Q: What are the two sequences?

A: The target is a Streptomyces SDR family NAD(P)-dependent oxidoreductase, possibly one domain of it: MRGVLCGRPVVVADWDTVYELNLRYVARAVRRVLRLFLEQGTGGNIVGIGSVTGFMAAPMQAGYGAAKAGLHSLARTVAAEYAADGIRMNVVAGGAISTAVNAGPSDAWVPEIPAGRYGTSEEMAAAAVYLASDESRYVTGQQIVLDGGV

The starting 70-residue minibinder is: MSEAEKLAKLIKKRRKKKLRRKGYKIKSDEDLNQIVFTPSDDLSEIDEPFKQLGNKKPVNVLISSSDSDN

Q: Where does the binder sit?

A: Its first helix lies along target residues Ser121 to Val129, its second against Tyr25 to Gln40, and its second strand pairs with the target's Asn45 to Ile49. All structures and binding effects here are a model's predictions, untested by any assay. Each step mutates the template, the best binder so far.

Q: Is p.Asp47Arg + p.Ser65Asp + p.Asp69Tyr predicted to be the better binder?

A: No, comparable. Helix position 47 swaps a salt bridge with target Arg32 for one with Glu39. In the binder's tail, Asp65 pairs with target Lys68 and Tyr69 meets Thr99, without net benefit.

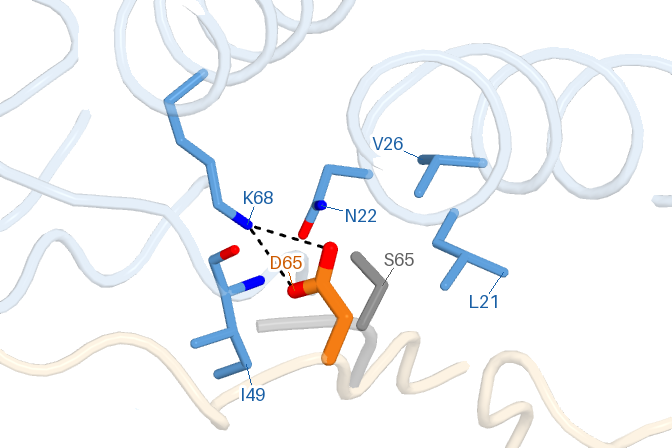
The p.Ser65Asp site near target Asn22 and Lys68, with the old side chain gray, the new orange and target residues blue. In every panel, a dashed line is a polar contact in that particular model; the description keeps to bonds found in a majority of the models.

Q: Hypothetically, would p.Asp67Leu make binding worse or better?

A: Neither, by prediction. This previously loose tail position gains a backbone hydrogen bond to target Tyr64 and contact with Thr99, but binder Asp47 loses its salt bridge, possibly offsetting that.

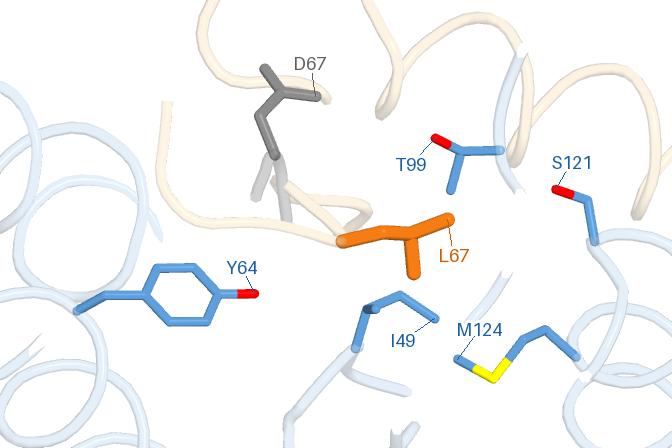
The p.Asp67Leu site near target Tyr64 and Thr99.

Q: Does p.Phe50Gln enhance predicted binding?

A: No, it reduces it. The second helix's phenylalanine rests against target Leu36, Phe37 and Gln40. With glutamine, the binder cannot be placed reliably, suggesting this largely oily patch needs a hydrophobic partner.

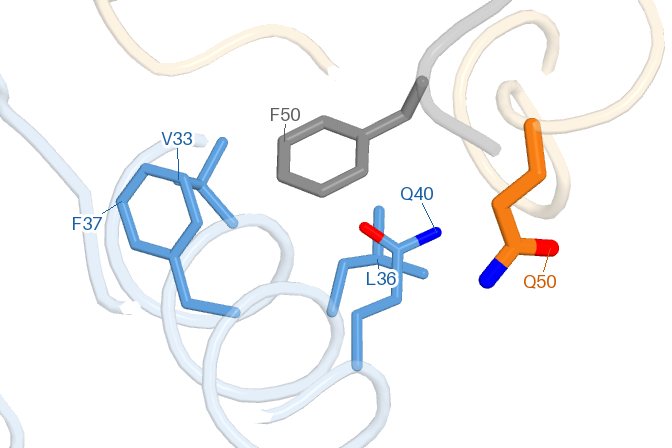
The p.Phe50Gln variant, overlaid on the template's pose, near target Leu36 and Phe37.

Q: Is p.Gly54Gln predicted to bind better?

A: No, worse. The loop glycine grazes target Gln40 and Thr42; glutamine holds nothing steadily, and the adjoining helix loses contacts. The loop may need glycine's flexibility.

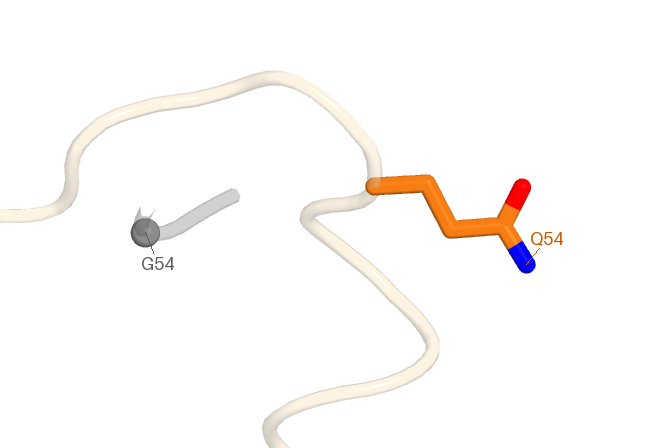
The p.Gly54Gln site, with the template overlaid on the new pose.

Q: Would p.Val61Pro be expected to weaken or strengthen binding?

A: Weaken it greatly. Valine nestles among target Val33, Phe37 and Ile46 while its backbone bonds to Asn45 and Val47. Proline leaves no dependable pose, probably because it lacks the amide hydrogen needed for strand pairing.

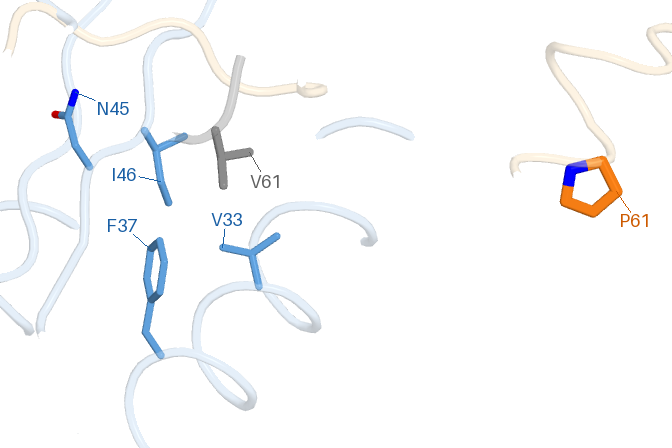
The p.Val61Pro variant, overlaid on the template's pose, near target Asn45 and Ile46.

Q: Does p.Phe50His enhance modelled binding?

A: No, it reduces it. Histidine keeps no lasting hold on the target's Leu36 and Phe37 patch, and the binder shifts. Like glutamine, it seems too polar; a ring alone is insufficient.

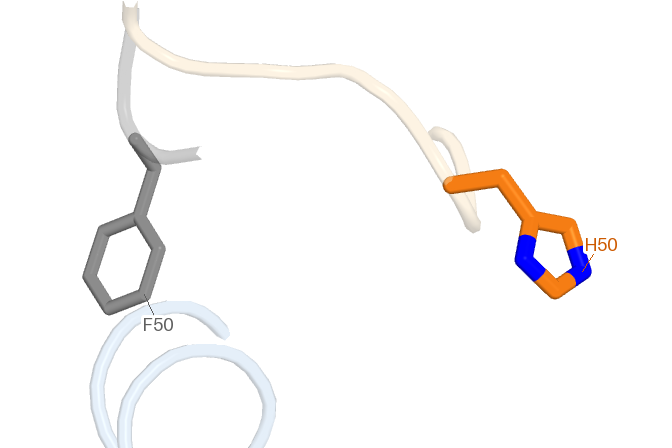
The p.Phe50His site, with the template overlaid on the new pose.

Q: Is p.Thr38Met predicted to be the better binder?

A: No, comparable. Both residues hydrogen-bond to target Tyr25 through this loop's backbone, so the side chain may matter little.

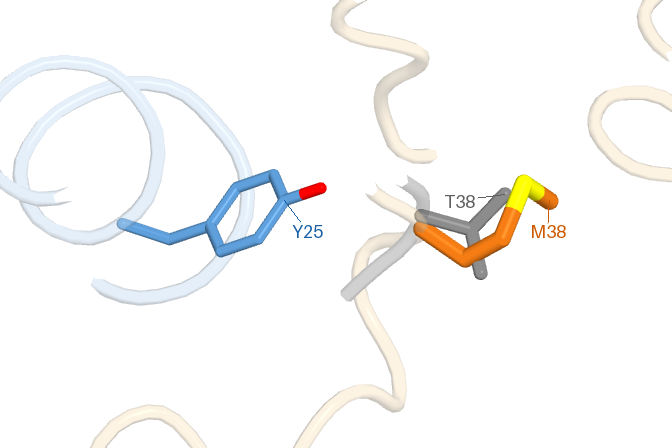
The p.Thr38Met site beside target Tyr25.

Q: Hypothetically, would p.Gln34Met make binding worse or better?

A: Better, by prediction, and it becomes the template. In the first strand, glutamine has no stable target contact and methionine only brushes Ala132. Binder Arg15 and Asn60 gain hydrogen bonds to that alanine's backbone, so the benefit may be indirect.

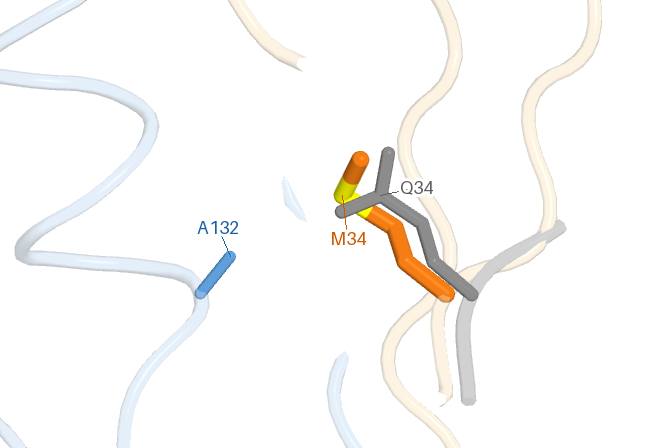
The p.Gln34Met site near target Ala132.

Q: Does p.Asn60Leu enhance predicted binding?

A: Yes, and it is carried forward. Asparagine hydrogen-bonds to target Asn45 and Ala132. Leucine instead settles against target Val33 and Ile46, pairing its backbone with Asn45 and Val47 as the pose shifts. That was binder Val61's role, so the strand apparently slides by one residue, burying leucine on a hydrophobic surface.

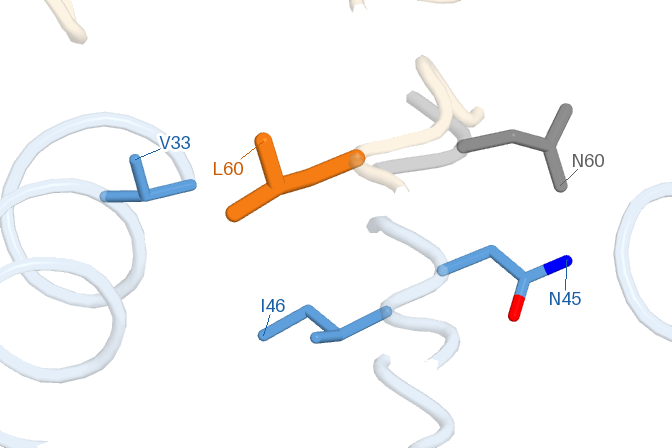
The p.Asn60Leu site near target Val33, Asn45 and Ile46, with the template overlaid on the new pose.

Q: Is p.Arg14Tyr + p.Phe37Leu + p.Lys57Glu predicted to bind better?

A: Yes, and all three enter the template. In the first helix, arginine touches target Ala126 and Val129, whereas tyrosine covers Glu122, Ala125 and Ala126. Strand position 37 remains peripheral. Loop residue Glu57 keeps lysine's backbone bond to target Thr42, adding contacts with Gly44 and Asn45 and a salt bridge with Arg88. The charge reversal plausibly suits that arginine, but no mutation is isolated.

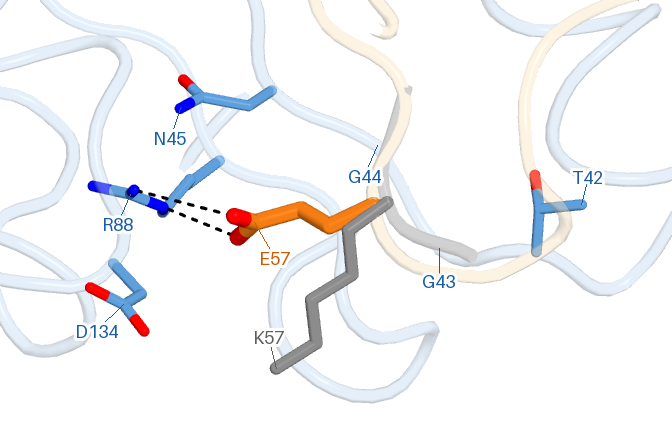
The p.Lys57Glu site near target Thr42, Asn45 and Arg88.

Q: Would p.Ile11Lys be expected to weaken or strengthen binding?

A: Weaken it greatly. Isoleucine in the first helix fits against target Ala125 and Ala128. Lysine finds no stable contact, the pose moves, and binder Leu7 and Tyr14 lose contacts. These alanines offer nothing to offset a buried charge, which is the likely cause.

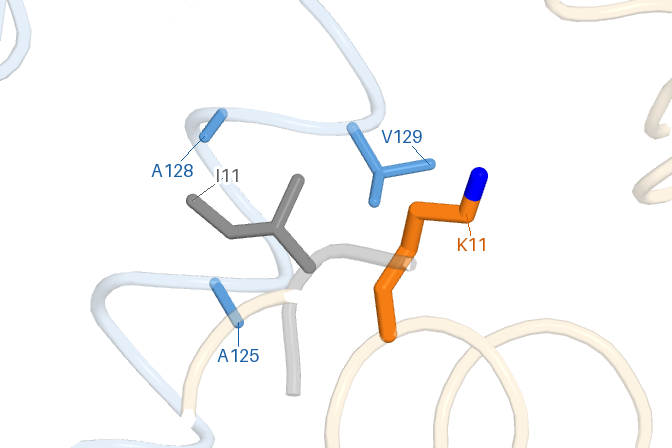
The p.Ile11Lys site near target Ala125, Ala128 and Val129.

Q: Does p.Arg15Tyr + p.Ser44Tyr + p.Leu62Tyr enhance modelled binding?

A: No, it reduces it. Tyr15 retains target Val129 but loses arginine's hydrogen bond to Ala132, while Tyr44 leans on Arg32, which serine only skims. Strand position 62 keeps its backbone pairing and trades target Ala29 for a deeper cluster including Val26, Leu71 and Met89. Binder Glu57 loses its salt bridge. The added bulk may disturb the fit, though blame cannot be assigned.

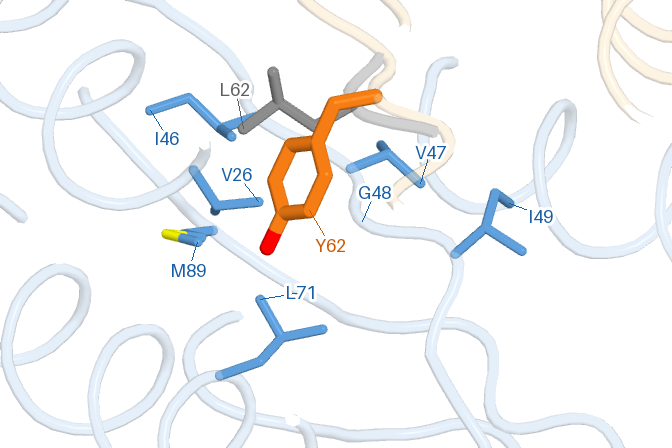
The p.Leu62Tyr site among target Val26, Ile46, Leu71 and Met89.

Q: Is p.Leu7Gln + p.Leu43Asn + p.Ile46Gln predicted to be the better binder?

A: No, worse. Position 7 exchanges nonpolar contact with target Ile49 and Ala125 for a hydrogen bond to Ser121's backbone. In the second helix, position 43 lets go of target Tyr25, Arg28, Ala29 and Arg32, and position 46 also releases Arg32. Together, the amides seem poor substitutes for hydrophobic packing.

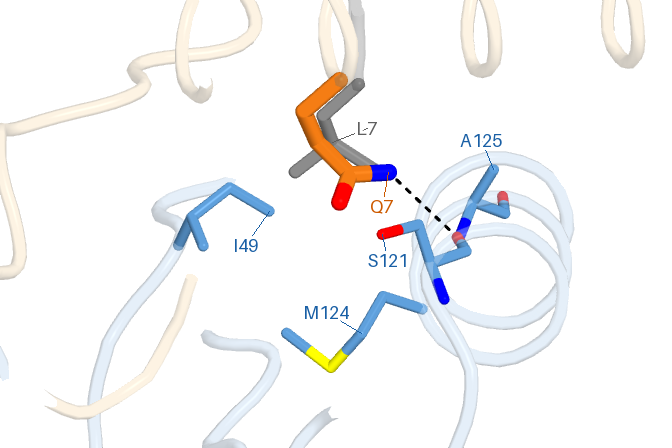
The p.Leu7Gln site near target Ile49, Ser121 and Ala125.

Q: Hypothetically, would p.Leu10Ile make binding worse or better?

A: Neither, by prediction. Isoleucine keeps target Glu122 and touches Ala125 instead of Ser121. This helix position seems to accept either shape.

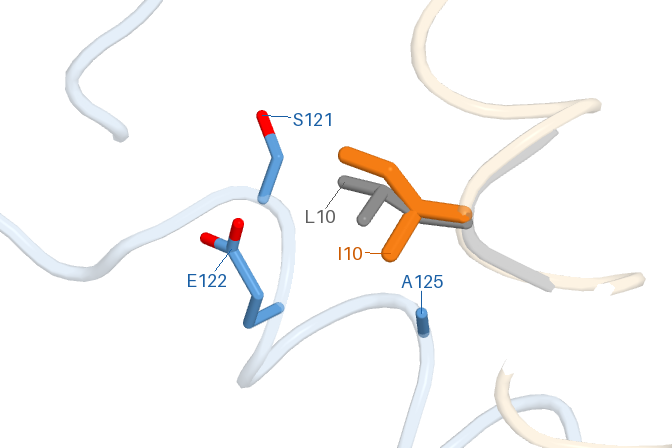
The p.Leu10Ile site near target Ser121, Glu122 and Ala125.

Q: Does p.Tyr14Lys + p.Arg15Glu + p.Lys56Leu enhance predicted binding?

A: No, it is about unchanged. Lys14 retains tyrosine's contacts and adds a salt bridge with target Glu122. Glu15 loses the bond to target Ala132 and most contact with Val129, while loop position 56 stays marginal. Gains and losses may cancel.

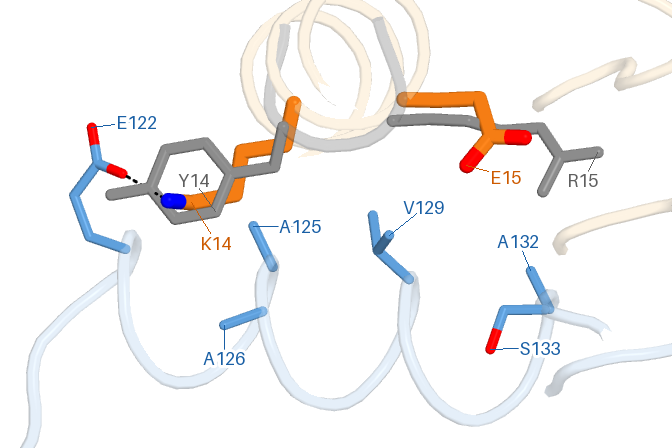
The p.Tyr14Lys + p.Arg15Glu sites near target Glu122, Val129 and Ala132.

Q: Is p.Leu62Glu predicted to bind better?

A: No, worse. Backbone pairing with target Val47 and Ile49 survives, but the side chain moves from Ala29 to Tyr25 and Val26, and binder Leu60 loses target Ile46. This nonpolar pocket probably disfavors a carboxylate.

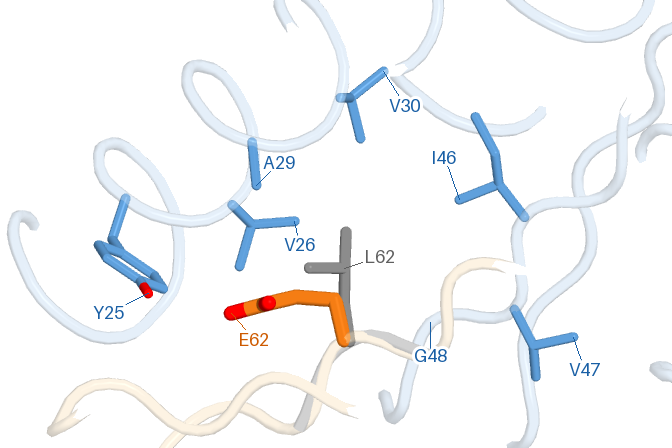
The p.Leu62Glu site near target Tyr25, Val26 and Ala29.

Q: Which design is best overall?

A: The one carrying p.Arg14Tyr + p.Gln34Met + p.Phe37Leu + p.Lys57Glu + p.Asn60Leu, with a confidently modelled interface and far better predicted binding than the start: MSEAEKLAKLIKKYRKKKLRRKGYKIKSDEDLNMIVLTPSDDLSEIDEPFKQLGNKEPVLVLISSSDSDN

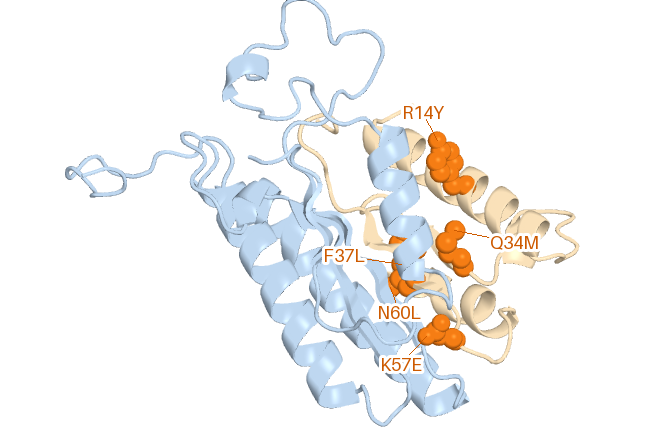
The final complex, with the target pale blue, the binder pale orange and mutated side chains as orange spheres.

Q: What does this target want from a binder?

A: The predictions favor a strand paired with target Asn45 to Ile49, with leucines at binder positions 60 and 62 facing nonpolar surfaces. On the flanking helices, they favor hydrophobic Ile11 against the target's alanines and Phe50 against its Leu36 and Phe37. Binder Leu7, Leu43 and Ile46 are supported as a group.

Charges fit best around the rim, where binder Glu57 meets target Arg88, Asp47 meets Arg32 and Arg35, and Lys18 and Lys22 meet Glu135, though no salt bridge is tested alone. Extra tail contacts bring no evident gain.

The predictions argue against proline in the pairing strand, polar replacements at 50, charges at 11 or 62, and glutamine in place of Gly54.